# Fitting a minibinder to the strands and helices of TusB

An exposed β-strand edge offers backbone hydrogen bonds, but water already satisfies them, and the surrounding surface may mix greasy side chains with charged ones. A binder has to repay the cost of displacing that water. This is the problem facing a 75-residue minibinder directed at the sulfurtransferase complex subunit TusB from Kushneria.

The target sequence is MNTLHLVNRSPFATRILDELAAAVCEGDHVLLIEDGVYAACGTALSDFPKGIKLWALEEDCVSRGIVPSEFPKRVDMAGFVDLTARAHRCVSWF

The starting binder is GAVVIDTDKKKEEYSNLSPEEVIKRLEETFQEIQKENPSERAKKIYEEAKKRVLENKEQKAAIGPLLEIFKSFFR

Modelled complex:
Amino acid sequence: MNTLHLVNRSPFATRILDELAAAVCEGDHVLLIEDGVYAACGTALSDFPKGIKLWALEEDCVSRGIVPSEFPKRVDMAGFVDLTARAHRCVSWF
Amino acid sequence: GAVVIDTDKKKEEYSNLSPEEVIKRLEETFQEIQKENPSERAKKIYEEAKKRVLENKEQKAAIGPLLEIFKSFFR
Repeated sequence: MNTLHLVNRSPFATRILDELAAAVCEGDHVLLIEDGVYAACGTALSDFPKGIKLWALEEDCVSRGIVPSEFPKRVDMAGFVDLTARAHRCVSWF
Repeated sequence: GAVVIDTDKKKEEYSNLSPEEVIKRLEETFQEIQKENPSERAKKIYEEAKKRVLENKEQKAAIGPLLEIFKSFFR
């Protein structure tokens, strides 16, 4: 894993995910947290290249009533910590 | 806007600290965040991170990047 990108803003409130989809490199991961998990409810993730791994924090999905899905895959808090430990670089988008 | 964190550099820095010093930094960072912006999310992250270091001292290096991410979200 090269870069872990963290996004906490809804795609309905910002265009951060559109900008990120154009900037990501192969081997990057994206983790959606807080309101960023709303990206699972629409087409905001459809423009990401196939080589990009997309994750959502499970507790944020549950608290917002987002139905379980295979895409994006979910991680719990322990999985969140594991992703940060595996990355060579992290970028927090706000 | 974006905050960039050199995860490899932070892991190296924290690998040179004792587990006790890492836990101390974790506690200090959590207390600073809670004074300005009390947060159940920050508490959950702090508890998970502390648990990892106590259960496996090799996990201490991963705390460095985690604390920087923590600061970027809850400042």

Nothing here is measured in an assay; both the structures and the effects on binding are computed. Each design adds substitutions to the parent sequence, meaning the best one so far, and they carry forward only if the design improves on it.

## The strand edge and neighboring helices

Up, down or flat: where does predicted binding go with A2W and R52F? Down. The binder's Trp2 keeps alanine's contact with target Trp93 and adds Val91. Phe52 still touches target Val81, but loses arginine's salt bridge to Asp82 and its packing and hydrogen bond with Ala78. These losses may outweigh the added surface, though neither substitution is tested alone.

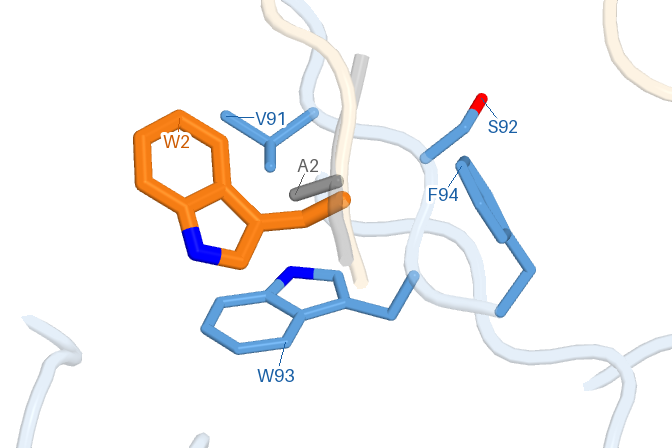
A2W is shown beside target Val91 and Trp93, with the old side chain gray, the new one orange and target residues blue. These views use one predicted model apiece and draw its polar contacts as dashes; the discussion ignores those that don't recur across predictions.

Is modelled binding lower or higher after G1T and D8T? Lower. Binder position 1 keeps its backbone hydrogen bond to target Phe94. Thr8 bonds to the backbone of target His88 but lacks aspartate's packing and hydrogen bond with the histidine side chain, a plausible source of the decline.

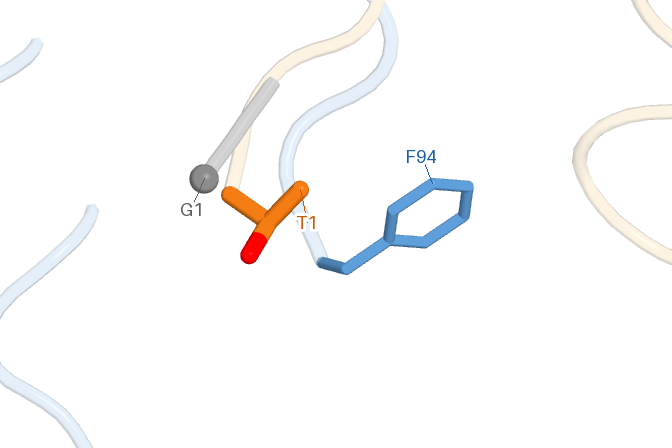
G1T is shown with target Phe94.

Is V4I predicted to help, hurt or be neutral? Neutral. Valine and isoleucine both rest against target Arg89 and Val91. Both are β-branched and suit a strand, and the extra carbon finds no new partner.

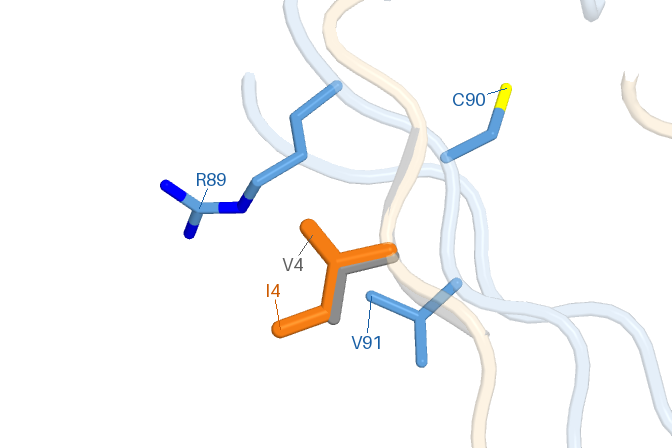
V4I appears alongside target Arg89, Cys90 and Val91.

Do I45V and E48P hurt computed binding? No, it is essentially unchanged. In the binder's third helix, Val45 keeps target Met77 but no longer reaches Phe80, while Pro48 gives up glutamate's contacts with Met77 and Ala78. Proline also tends to disturb helices, so the contacts leave this tolerance unexplained.

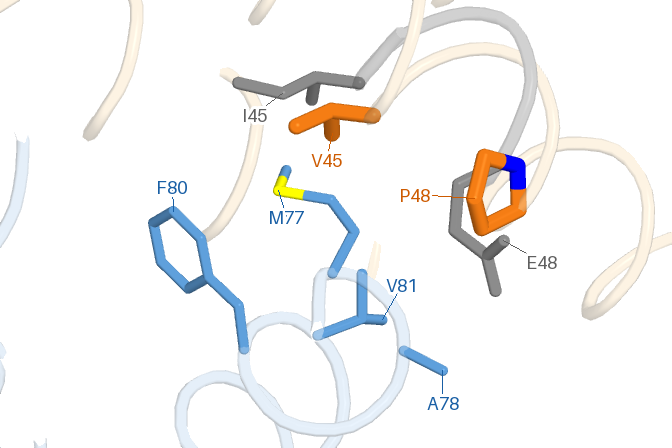
I45V and E48P are drawn with target Met77, Ala78, Phe80 and Val81.

Would you expect I5W with E48L to loosen the binder's hold? Yes, the predicted hold loosens. Trp5 retains isoleucine's backbone bond and packing with target Cys90 and also touches Ser92. Leu48 keeps target Met77 but loses Ala78, and binder Ile45 parts from target Phe80. The bulky indole may shift the fit, although either substitution could be responsible.

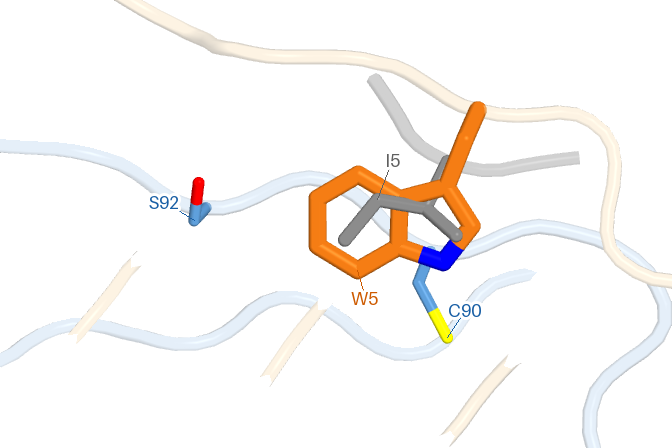
I5W is shown with target Cys90 and Ser92.

Do G1T and A62I send modelled binding up or down, or leave it flat? Flat. Thr1 adds packing against target Phe94 to the existing backbone bond, and Ile62, in the fourth helix, touches target Ala85 as alanine does. The added bulk brings no evident benefit.

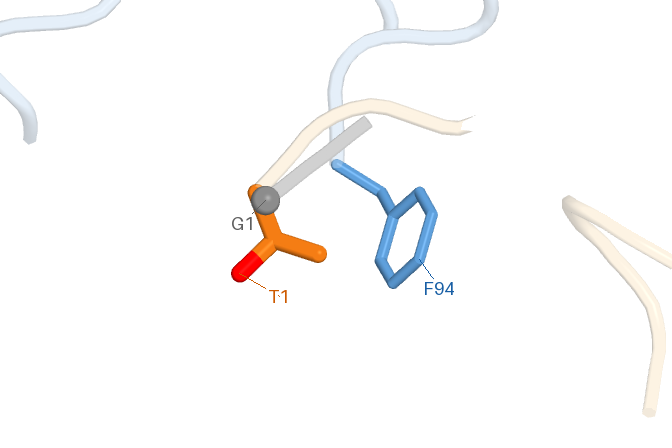
G1T appears next to target Phe94.

## The helical face and the strand beside it

After P65N, is binding predicted to be lower or higher? Lower. Pro65, in the binder's fourth helix, only grazes target Thr84, whereas asparagine hydrogen-bonds to its backbone. Packing shifts elsewhere, with binder Leu66 replacing Ile45 against target Phe80. The new bond may not repay the cost of stripping water from an amide.

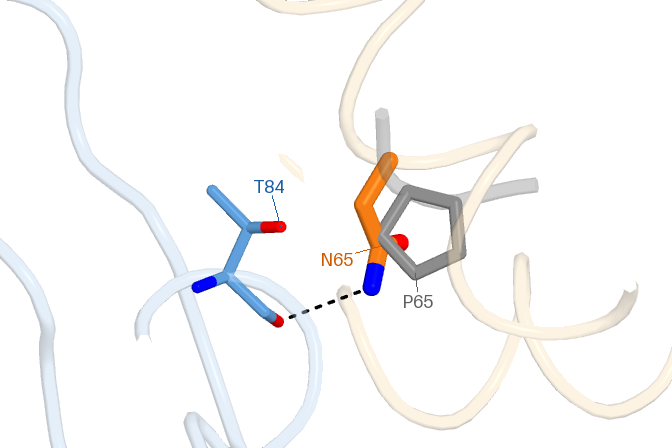
P65N is drawn with target Thr84.

How would you rate I45L: helpful, harmful or neutral? Neutral, by prediction. Leucine covers target Met77 and Phe80 just as isoleucine does. Elsewhere, binder Arg41 comes close to the like-charged target Arg64. The starting binder remains the parent sequence.

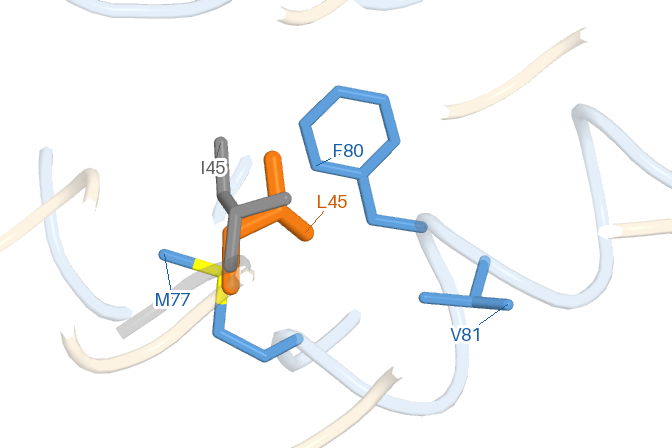
I45L is shown with target Met77, Phe80 and Val81.

Does I5Y hurt binding? Yes, it is predicted to. Tyrosine preserves both the backbone bond and the packing with target Cys90, so the contacts do not explain the decline. A compact, β-branched side chain may simply suit this strand position better than an aromatic ring.

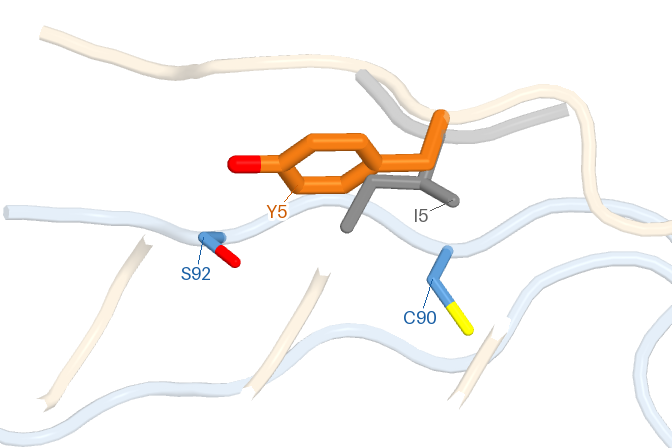
I5Y appears beside target Cys90 and Ser92.

Should V3T with F73N loosen the hold on the target? Yes, the modelled hold weakens. Thr3 keeps its backbone bond to target Ser92 but loses valine's packing with Phe94. In the fourth helix, Phe73 lies against target Leu6, Asn8, Ile33 and Ser92, which the smaller asparagine scarcely reaches. Lost nonpolar contact at either position could account for the result.

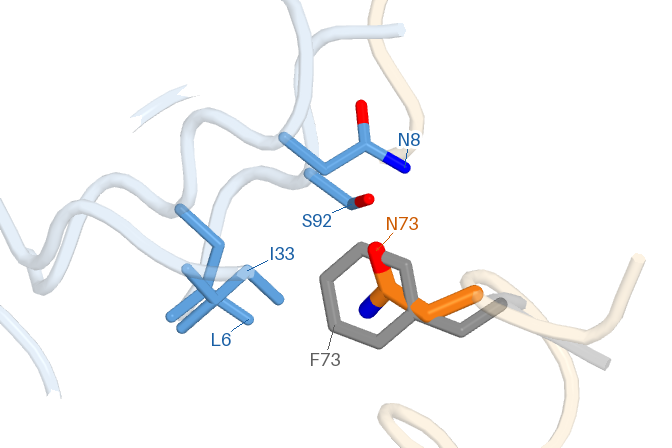
F73N is shown among target Leu6, Asn8, Ile33 and Ser92.

Up, down or flat: what does F73R do to computed binding? Flat. Of phenylalanine's target partners, arginine keeps only Asn8, but it adds a salt bridge to Glu34. That pairing may offset the lost packing and the loss of binder Ser72's hydrogen bond to target Ser92.

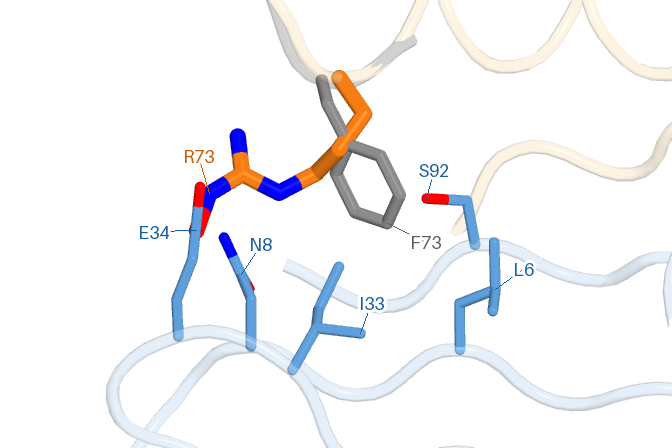
F73R is drawn with target Leu6, Asn8, Ile33, Glu34 and Ser92.

Is predicted affinity lower or higher with G1L and I5A? Lower. Leu1 loses glycine's backbone bond to target Phe94 and merely brushes Ser92. Ala5 keeps its backbone bond to target Cys90 but no longer packs there. Binder Asp8 also loses its backbone bond to target His88, suggesting that the pairing frays at both ends.

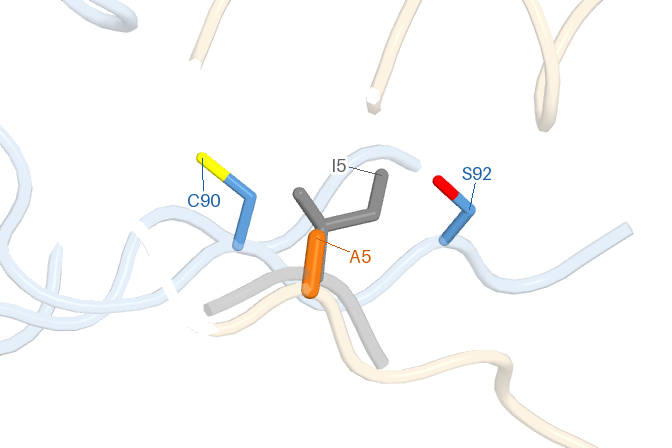
I5A is shown with target Cys90 and Ser92.

## The histidine loop and the acidic rim

Do T7W and R75Y help, hurt or make no difference? They hurt predicted binding severely. In the parent sequence, Thr7 nestles against target Ala87, His88 and Arg89 and bonds to the backbones of His88 and Cys90, while the terminal Arg75 hardly meets target Phe94. This design cannot be placed reliably, so its contacts are unknown. Crowding by Trp7 is a reasonable but unproven explanation.

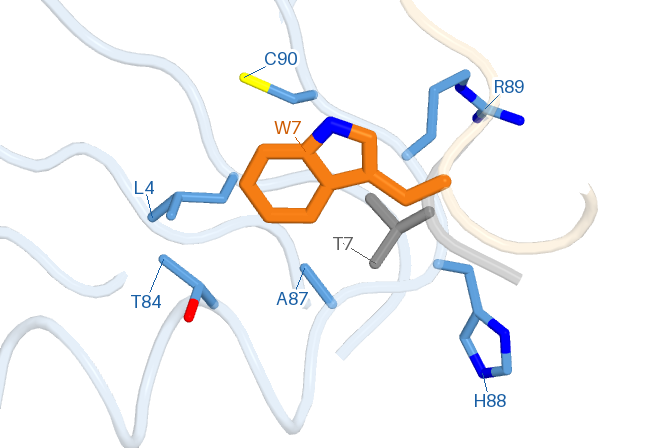
T7W is drawn with target residues including Ala87, His88, Arg89 and Cys90.

Does R41M hurt modelled binding? No, it helps. Arg41, in the binder's third helix, forms salt bridges with target Glu59 and Asp60, and methionine trades them for packing against Glu34. Exposed salt bridges compete with water and may be worth less here than a flexible, uncharged contact. This design becomes the parent sequence.

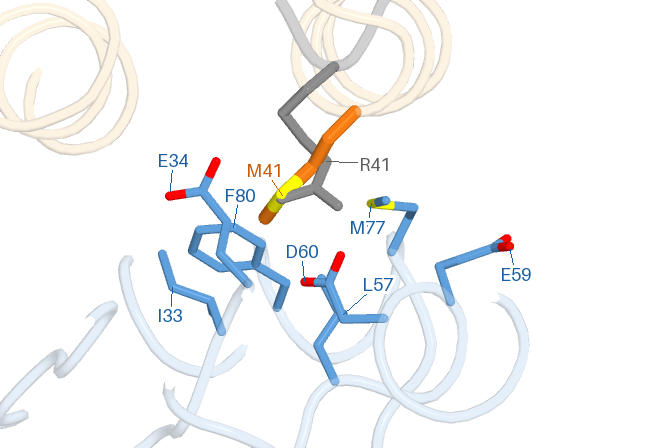
R41M is shown with target residues including Glu34, Leu57, Glu59, Asp60 and Met77.

Would you expect G1S and T7S to loosen the hold? No, they are predicted to tighten it. Ser1 keeps the backbone bond to target Phe94 and adds packing there. Ser7 sheds threonine's contacts with target Ala87 and Arg89, yet still touches His88 and bonds to the His88 and Cys90 backbones. The smaller residue may settle more easily against the loop, but the credit cannot be divided. Both substitutions join R41M in the parent sequence.

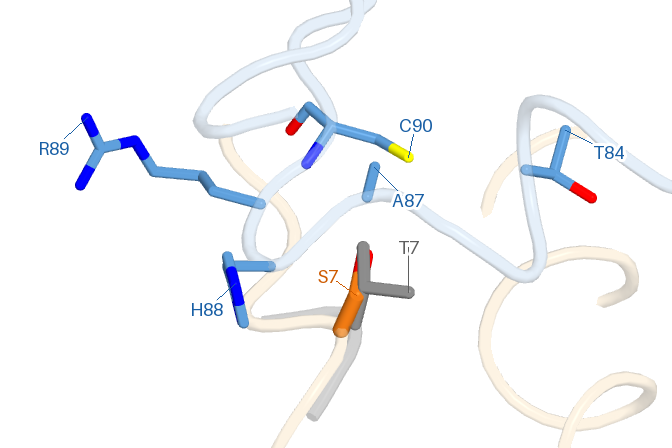
T7S appears with target Thr84, Ala87, His88, Arg89 and Cys90.

With D8E and R52K, is computed binding up, down or flat? Flat. Glu8 reproduces aspartate's contacts with target His88. Lys52 keeps the salt bridge to target Asp82 and the contact with Val81, and touches Ala78 instead of hydrogen-bonding to it. Conserving the charges seems to conserve the function, and neither substitution is retained.

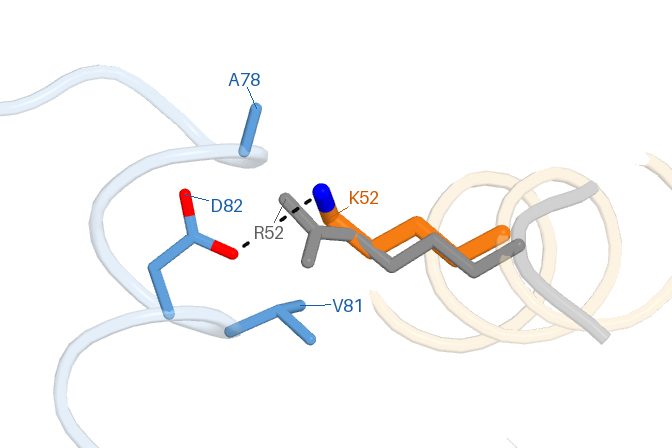
R52K is shown with target Ala78, Val81 and Asp82.

Is binding expected to be lower or higher after K35A and I45L? Higher. Position 35, in the binder's second helix, makes no lasting target contact as either residue, and Leu45 keeps isoleucine's contacts with target Met77 and Phe80. Binder Met41 and Glu48 both gain contact with Met77, while Met41 leaves target Ile33. Since I45L alone is neutral in the earlier parent sequence, the gain could reflect alanine's preference for helices, leucine's fit beside Met41, or both. Both substitutions are kept.

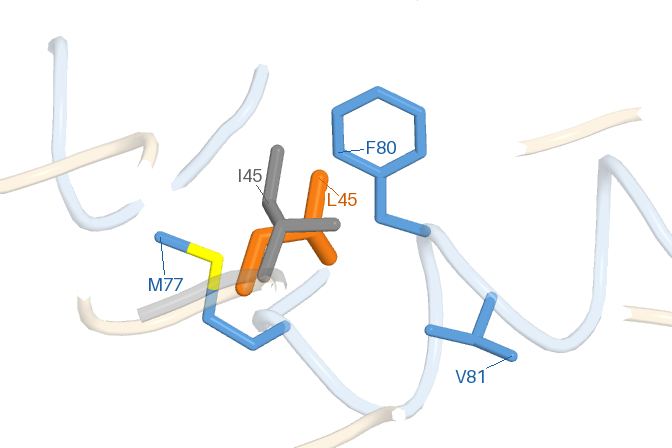
I45L is drawn beside target Met77, Phe80 and Val81.

## The whole interface

The best design carries G1S, T7S, K35A, R41M and I45L. It is predicted to bind far better than the starting binder, and its interface is modelled with confidence.

Its sequence is SAVVIDSDKKKEEYSNLSPEEVIKRLEETFQEIQAENPSEMAKKLYEEAKKRVLENKEQKAAIGPLLEIFKSFFR

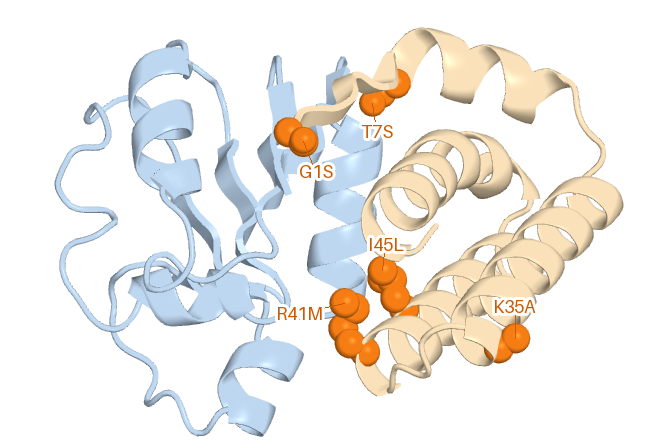
The final complex shows the target in pale blue, the binder in pale orange and the side chains that differ from the start as orange spheres.

The predictions favor a binder strand whose positions 1, 3 and 5 pair with the backbones of target Phe94, Ser92 and Cys90, with compact, branched hydrophobic side chains at positions 3 to 5. At the target's His88 loop, they favor a small hydroxyl-bearing residue at binder position 7 and an acidic one at 8.

On the binder's helices, the preferred pattern is methionine at 41 against target Glu34, Leu57, Glu59 and Met77, an aliphatic residue at 45 against Met77 and Phe80, and a positive charge at 52 facing Asp82. Binder Ile69 and Phe73 cover the patch around target Leu6, although an arginine at 73 that reaches Glu34 does about as well.

The predictions argue against aromatic bulk at binder position 5 and asparagine at 65. With less certainty, because each comes paired with another substitution, they also disfavor alanine at 5, tryptophan at 7, asparagine at 73 and removal of the charge at 8 or 52.